The target is the family 4 uracil-DNA glycosylase from Bacillus.

Target sequence: MLDYELAHMDSPVIVTLGNIALKRLAGNNKKITDVHGQLLKQPIQKLKNIQQAEFIWTEKEYNIFPTFHPASIFYNRSLLELIYEDLERLKNILG

Starting minibinder sequence: MSSIEKLLYLLPTITVKIPSGGTVIVVAPRGDDDEGFPPEILARGAELGAEMISSFLSEEEEEEE

Predicted complex (target, then binder):
Amino acid sequence: MLDYELAHMDSPVIVTLGNIALKRLAGNNKKITDVHGQLLKQPIQKLKNIQQAEFIWTEKEYNIFPTFHPASIFYNRSLLELIYEDLERLKNILG
Amino acid sequence: MSSIEKLLYLLPTITVKIPSGGTVIVVAPRGDDDEGFPPEILARGAELGAEMISSFLSEEEEEEE
């Protein structure tokens, strides 16, 4: 993650907390344990039809930064440190 | 409605401004759709996450709660 091009982005960074948010935006094939702390640049899922809850991929790529849901800390305190480490990486990416 | 808000329709989001002038959008489930946590625990976790992210990305932090 030495790519500083993100410091000049026009788009915000989207931070997803937990597996559900991650999969909703980046797809069901993503797992939080695999990608947390990594900046993903890819299309996100959006509703094709709000009434049918069908998703399609955007044409534009977005910056997604996944980390664990802080609710997990209440069940596993060691995840607090992992979340802090992820946020340190996010801070370094944002400058 | 902004284009990013439309893309994130029905998702609970929190906007965090960073000192360098950009923004971070936090998608923080609060309901019944995350990894089996009770809804009240999800809500507390989402609030904690917003506070952690805001504090960590801010140039000047207050003392933690």

All structures and effects reported here are computed predictions, plausible but not confirmed by measurement.

The first variant introduces Asp33Ile, Pro38Leu and Arg44Gln into the starting binder, its parent, and is predicted to bind more weakly. Arg44, in the binder's second helix, lies against target Phe74, which the shorter glutamine only grazes. In the preceding loop, Ile33 still meets target Ile20, but Leu38 loses a faint contact with target Tyr75, and binder Asp34 and Glu35 lose their packing against target Ile20 and Asn19. These small losses may add up, and the parent is kept.

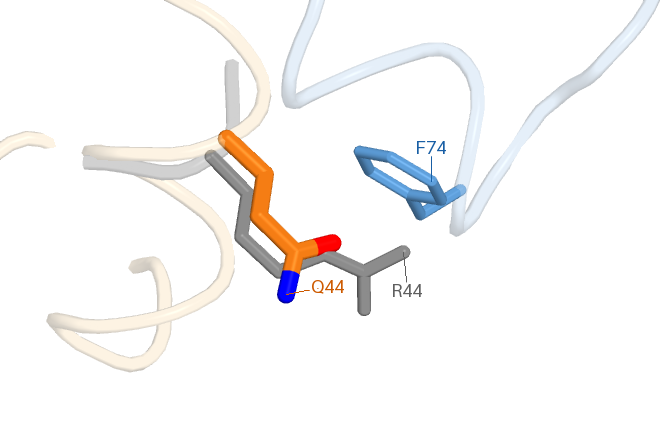
Arg44Gln beside target Phe74, with the old side chain in gray, the new one in orange and the target in blue. Dashes in these pictures mark polar contacts in a single prediction; only those that persist from model to model count as bonds in the text.

With Leu7Met and Phe56Tyr, predicted binding is essentially unchanged. In the binder's first helix, Met7 keeps the leucine's contacts with target Ile44, Lys46 and Tyr62, though not Thr58. In the second, Tyr56 covers target Tyr84, Leu87 and Glu88 as before and also reaches Lys91. Both mutations conserve the character of the side chain, and neither is adopted.

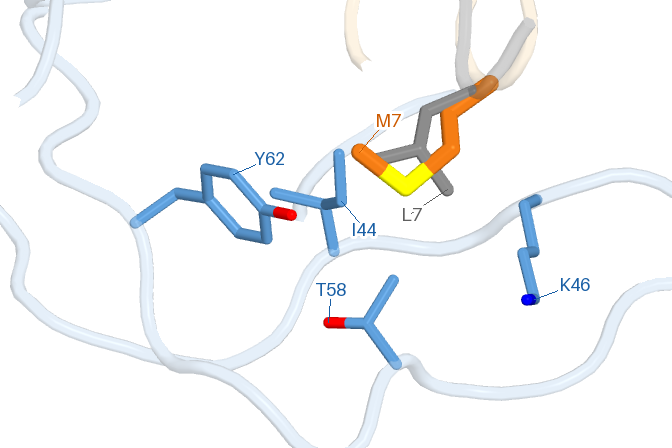
Leu7Met among target Ile44, Lys46, Thr58 and Tyr62.

Combining Ile25Ala, Ile41Leu and Leu42Lys is predicted to destabilize the complex severely, and the binder can no longer be placed reliably. In the parent, Ile25 belongs to the second strand, which pairs with the target backbone at Val13 and Val15, and it rests on target Pro12. Alanine is smaller and favors strands less, so it may loosen this pairing. Lys42 also puts a charge where leucine met target His69, and the effects cannot be separated.

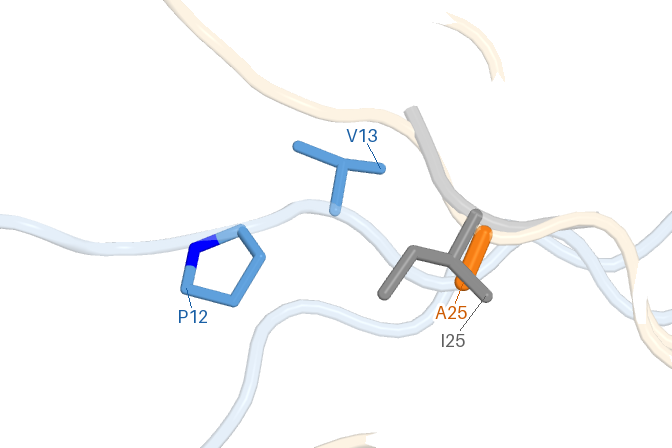
Ile25Ala next to target Pro12 and Val13.

Asp34Glu with Phe56Ile is predicted to be tolerated, without a gain that would replace the parent. The longer Glu34 reaches from its loop to hydrogen-bond with the backbone of target Asn19 and Ile20, while binder Glu35 stops packing against Asn19. Ile56 retains target Tyr84 and Leu87 and trades Glu88 for Lys91, suggesting that this position does not need an aromatic ring.

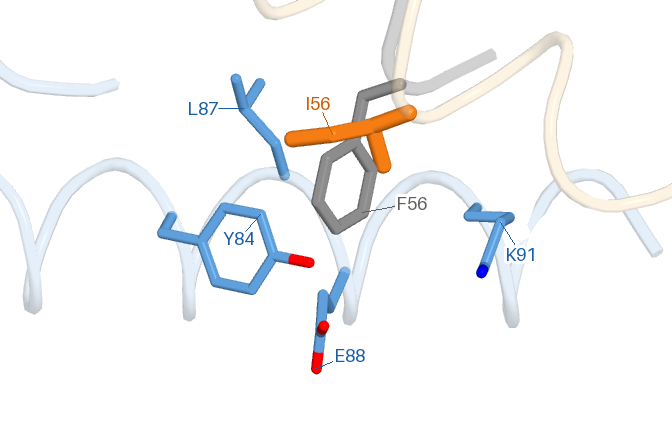
Phe56Ile with target Tyr84, Leu87, Glu88 and Lys91.

When Leu11Ile, Ile18Trp and Leu48Thr are made together, the modelled interaction gets weaker and its geometry becomes uncertain. The original residues make separate contacts: Leu11 in a loop with target Arg24, Ile18 in the first strand with target Leu94, and Leu48 in the second helix with target Pro70. Altered branching, added bulk or a polar residue less suited to a helix could each be responsible.

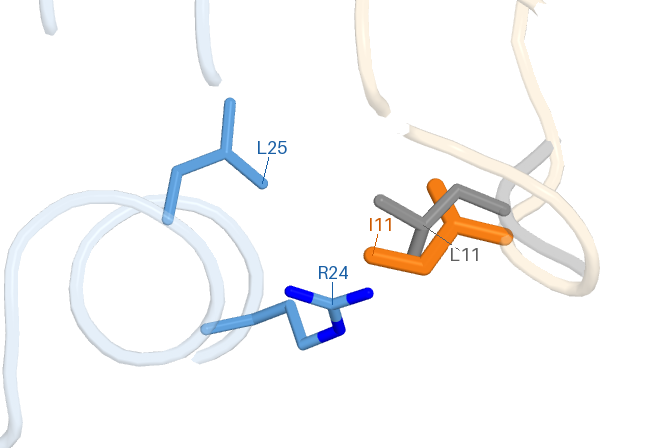
Leu11Ile near target Arg24 and Leu25.

Pairing Thr23Ser with Asp34Glu leaves predicted binding about the same, and the parent stays. Binder position 23 sits at the fringe of target Pro12 and Val13 with either side chain. Glu34 gains a hydrogen bond to target Asn19, but the neighboring binder Glu35 loses its own, so the loop appears to exchange one anchor for another.

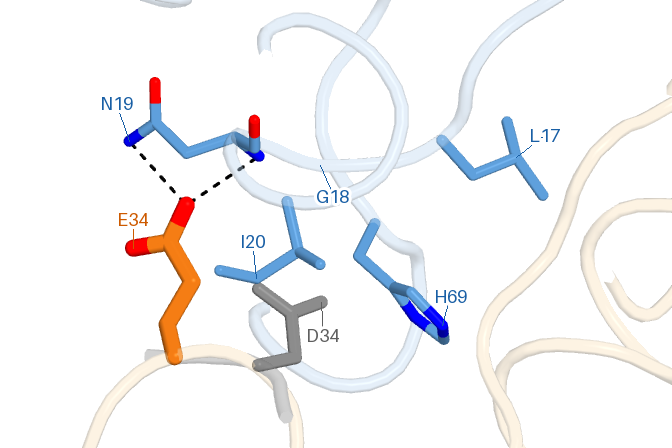
Asp34Glu with target Leu17, Gly18, Asn19, Ile20 and His69.

The variant carrying Ile41Leu, Arg44Leu and Gly45Met is predicted to bind far more weakly, with no dependable bound arrangement. All three positions lie in the second helix, where the parent's Ile41 and Arg44 both contact target Phe74. Gly45 sits just off target His69, Pro70, Ala71 and Phe74. Its lack of a side chain may let the helix approach this surface, in which case methionine would obstruct it.

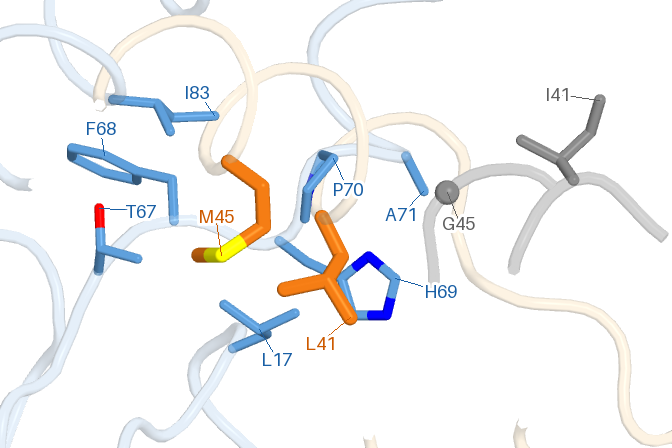
Ile41Leu and Gly45Met laid onto the parent's pose, near target residues including His69, Pro70 and Ala71.

Asp33Glu, Leu42Phe and Ala46Ser together are predicted to be highly damaging, and the binder's position is left unresolved. In the parent, Asp33 contacts target Ile20, while Leu42 leans on target His69 with Ala46 close by. A rigid phenyl ring may fit poorly beside that histidine, although this variant does not isolate it.

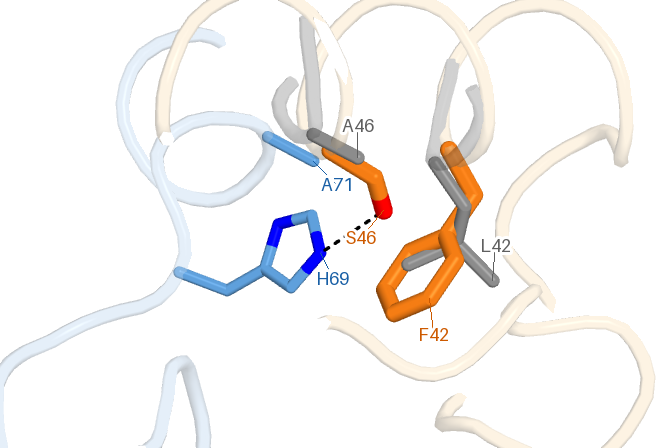
Leu42Phe and Ala46Ser beside target His69 and Ala71.

With Leu7Ser and Gly45Asp, predicted binding is greatly reduced and no trustworthy complex emerges. Serine is probably too small and polar to cover target Ile44, Lys46, Thr58 and Tyr62 as leucine does. Aspartate adds both volume and charge where the second helix passes target Pro70, so two separate parts of the interface may suffer at once.

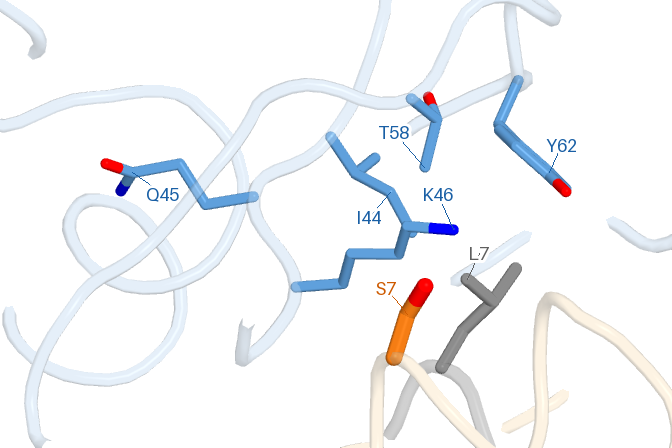
Leu7Ser with target Ile44, Gln45, Lys46, Thr58 and Tyr62.

Leu11Phe, Ile25Gly and Ile53Met are jointly predicted to destabilize the complex, leaving the new contacts uncertain. The residues they replace touch target Arg24, Pro12 and Leu87, respectively. Glycine at binder position 25 is a plausible contributor, since it removes a side chain and makes the pairing strand more flexible, but the other two mutations may matter as well.

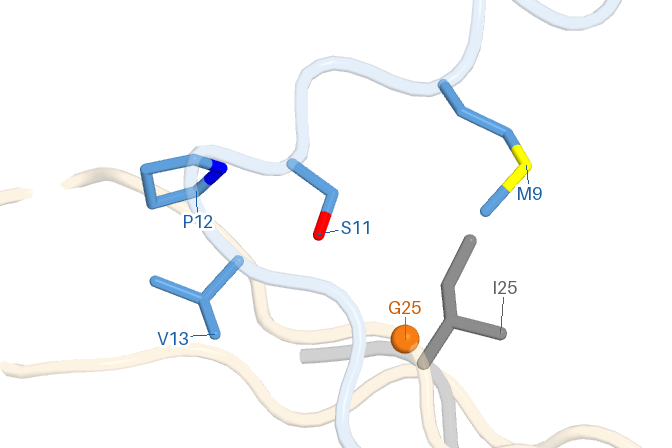
Ile25Gly near target Met9, Ser11, Pro12 and Val13.

The loop mutations Tyr9Ala and Ser20Asn are predicted to be tolerated, but bring no benefit and are not kept. Ala9 gives up the tyrosine's packing against target Leu47 and Ile50, and Asn20, like serine, only brushes target Leu94. Binder Leu8 meanwhile picks up target Ile14. Either the tyrosine contributes little or small adjustments elsewhere make up for it.

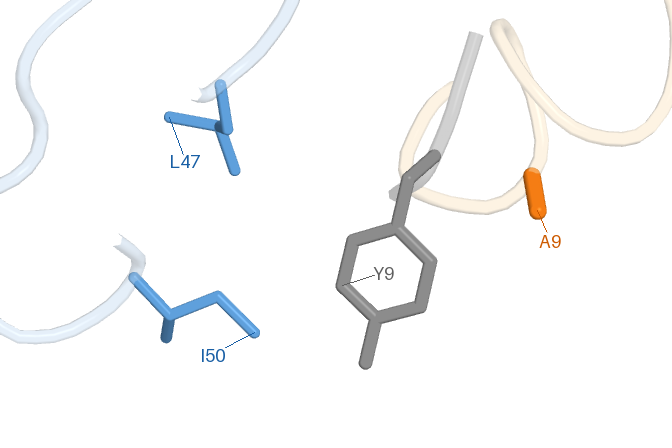
Tyr9Ala beside target Leu47 and Ile50.

After Leu7Tyr and Ile53Lys, the modelled interaction gets much weaker and the binder has no well-defined placement. The parent's Ile53 meets target Leu87, a nonpolar contact where burying a lysine would probably be costly. Tyrosine may also be too bulky or rigid for the site by target Ile44 and Tyr62, which accepts leucine and flexible methionine.

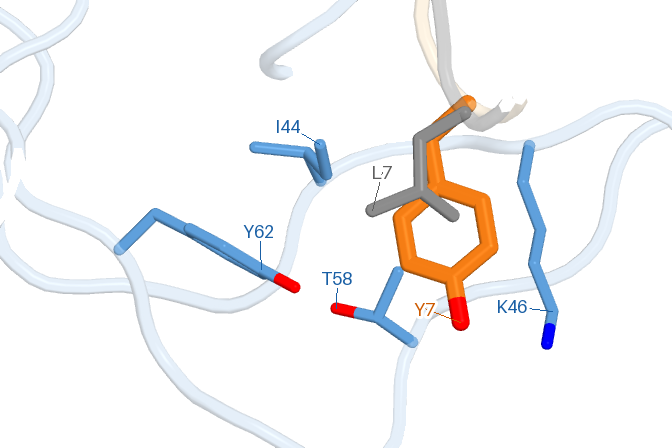
Leu7Tyr among target Ile44, Lys46, Thr58 and Tyr62.

A variant with Gly49Phe and Phe56Asn is predicted to bind about as tightly as the parent, which is retained. Phe49 extends from the second helix to target Val15, Leu17, Thr67, Pro70 and Ile83, a largely hydrophobic surface that glycine hardly reached. However, Asn56 keeps only faint contacts around target Leu87, and binder Val27 loses target Thr16 and Ala21. The gain and the losses may cancel.

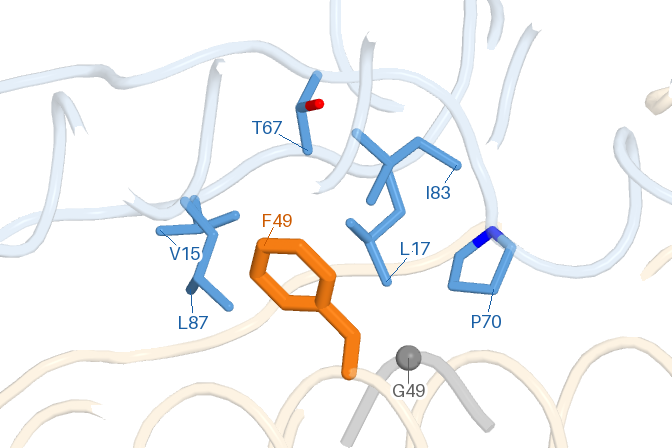
Gly49Phe with target Val15, Leu17, Thr67, Pro70, Ile83 and Leu87.

Ile4Leu and Phe37Tyr make no appreciable difference to predicted binding and are not carried forward. Leu4, in the first helix, keeps target Tyr62 and adds Pro12 and Ile14. The loop residue Tyr37 lies against target Ala71, Ser72 and Tyr75 just as phenylalanine does, so its hydroxyl appears to add little.

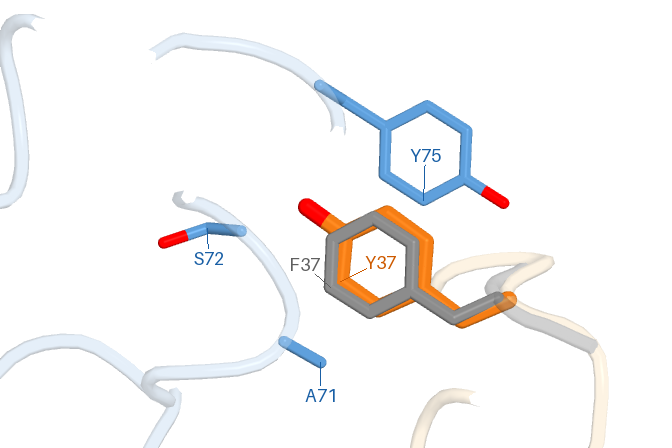
Phe37Tyr against target Ala71, Ser72 and Tyr75.

With Leu11Gln and Gly45Ile, predicted binding is reduced, and the bound structure is too uncertain to interpret. Glutamine replaces a hydrophobic group that lay against target Arg24, and isoleucine puts a branched side chain near target Pro70 and Ala71. Crowding at binder position 45 would agree with the methionine and aspartate variants, although none changes that glycine alone.

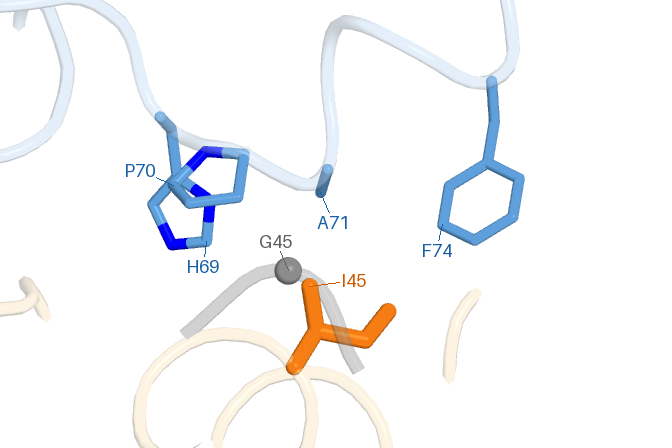
Gly45Ile facing target His69, Pro70, Ala71 and Phe74.

The combination of Val24Phe, Gly45His and Phe56Trp is predicted to be strongly damaging and yields no reliable binding geometry. Each mutation adds bulk: on the strand beside target Val15, on the helix near target Pro70, and further along that helix against target Tyr84 and Leu87. Steric crowding is a reasonable inference, but it cannot be assigned to one site.

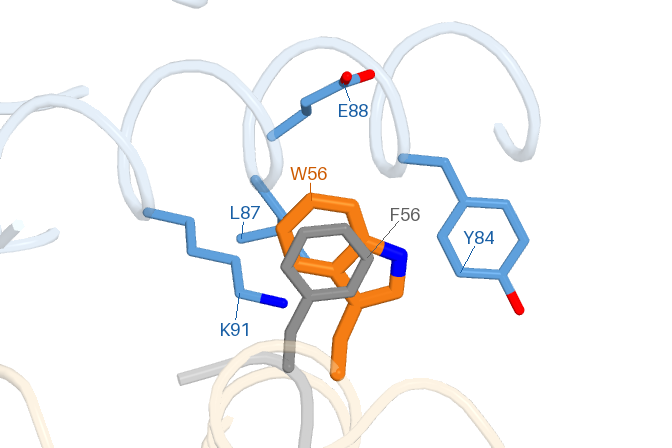
Phe56Trp with target Tyr84, Leu87, Glu88 and Lys91.

The variant with Leu10Asp and Phe56Val is predicted to bind more tightly and becomes the new parent. Leu10, in the loop after the first helix, had no stable contact with the target, whereas Asp10 forms a salt bridge with target Arg24 and touches Leu47. Val56 preserves the contacts with target Tyr84, Leu87 and Glu88 and adds Lys91. The gain comes even though binder Ile18 and Glu35 let go of target Leu94 and Asn19. The new charge pair is the likelier cause, since variants with Tyr56 or Ile56 also reach Lys91 without benefit, but neither mutation is tested alone.

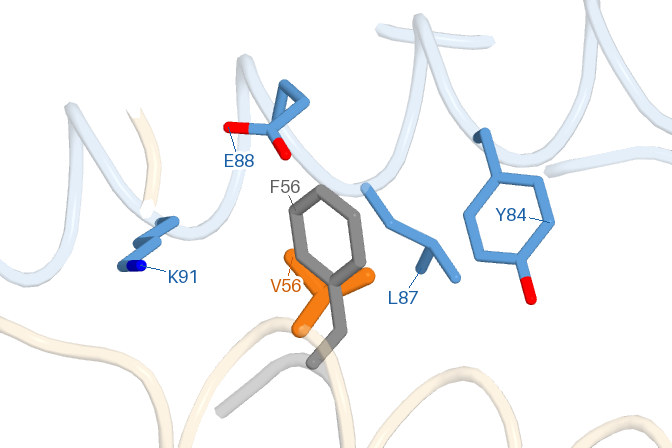
Phe56Val against target Tyr84, Leu87, Glu88 and Lys91.

Adding Leu11Met, Pro12Lys and Glu35Phe to this parent is predicted to stabilize the complex further, and all three are carried forward. Met11 keeps target Arg24 and also reaches Ala21, perhaps because an unbranched, nonpolar chain adapts well to the space. Lys12 has no steady contact with the target, and Phe35 only skims target Ser72 and Tyr75. Elsewhere, binder Leu7 gains a backbone hydrogen bond to target Arg24, binder Tyr9 settles on target Leu47, and binder Val27 exchanges target Ala21 for Ile14. Removing the proline may help the backbone adjust, though the credit belongs to the set.

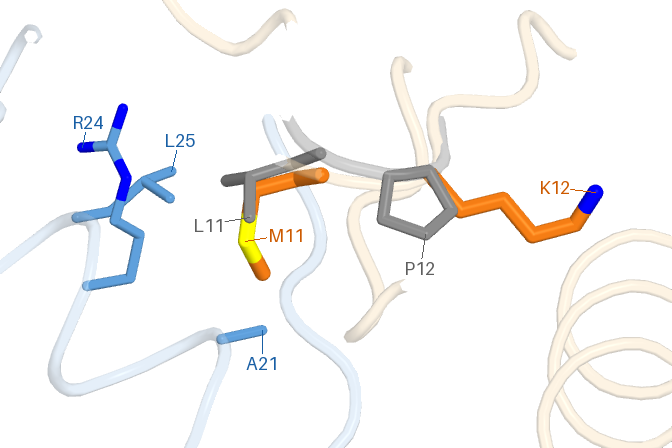
Leu11Met and Pro12Lys near target Ala21, Arg24 and Leu25.

With Ala46Leu and Met52Gln, both in the second helix, the modelled interaction gets far weaker, and the parent is kept. Met52 lay against target Leu80, Ile83 and Tyr84, a hydrophobic patch that the polar glutamine fails to hold. The binder shifts, leaving Leu46 loosely near target Leu87 and Leu90, whereas alanine was near Leu17 and His69. Binder Leu48, Ile53 and Val56 lose target Pro70, Val15 and Tyr84, respectively. Both the lost anchor and the added bulk could displace the helix.

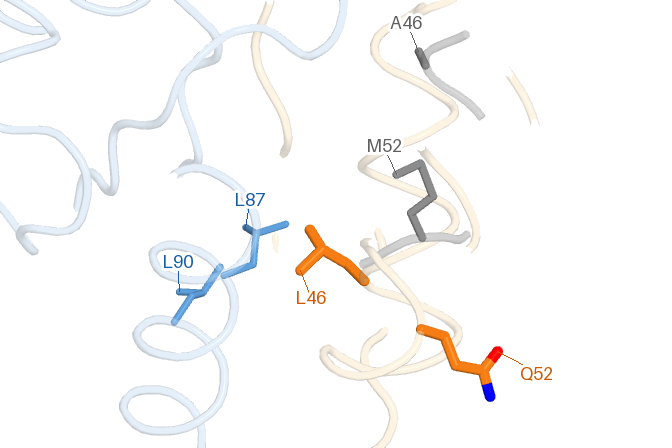
Met52Gln and Ala46Leu with target Leu87 and Leu90, the parent binder laid onto the variant's pose.

The best design overall carries Leu10Asp, Leu11Met, Pro12Lys, Glu35Phe and Phe56Val. It is predicted to bind far more tightly than the starting binder, and its interface is modelled with confidence.

Final sequence: MSSIEKLLYDMKTITVKIPSGGTVIVVAPRGDDDFGFPPEILARGAELGAEMISSVLSEEEEEEE

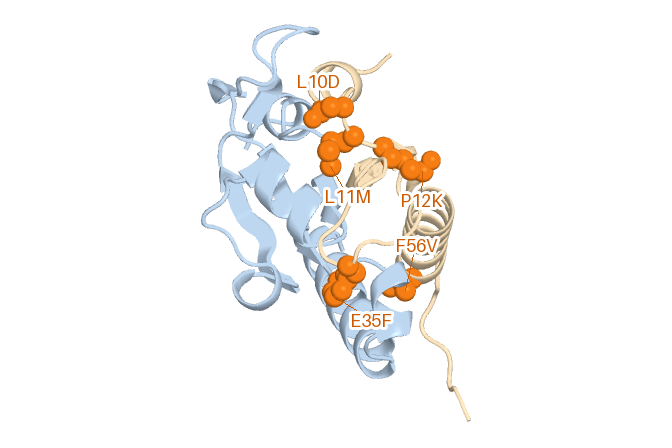
The whole final complex, with the target in pale blue, the binder in pale orange and the side chains that differ from the start as orange spheres.

For this target, the predictions favor a binder strand, here Val24 to Ala28, that pairs with the backbone of target Val13, Val15 and Leu17 and carries hydrophobic side chains, with β-branched residues retained at 25 and 27. Toward the binder's N-terminus, they favor aliphatic residues at 4 and 8, and leucine or methionine at 7. Both predicted gains involve target Arg24, with aspartate at binder position 10 to pair with its charge and methionine at 11 to lie alongside it.

The rest of the interface relies on an aromatic ring at binder position 37, near target Tyr75, and on the nonpolar face of the second helix. Binder Ile41, Leu42 and Leu48 cover the target segment from His69 to Phe74, while Met52, Ile53, Val56 and Leu57 follow the target helix from Leu80 to Leu94. Binder positions 9, 34 and 56 accept some variety, and 49 has room for a ring. The predictions argue against adding a side chain at Gly45, shrinking Ile25, replacing Leu42 with a charged or aromatic residue, or making 52 or 53 polar, although each of these cautions comes from variants with more than one mutation.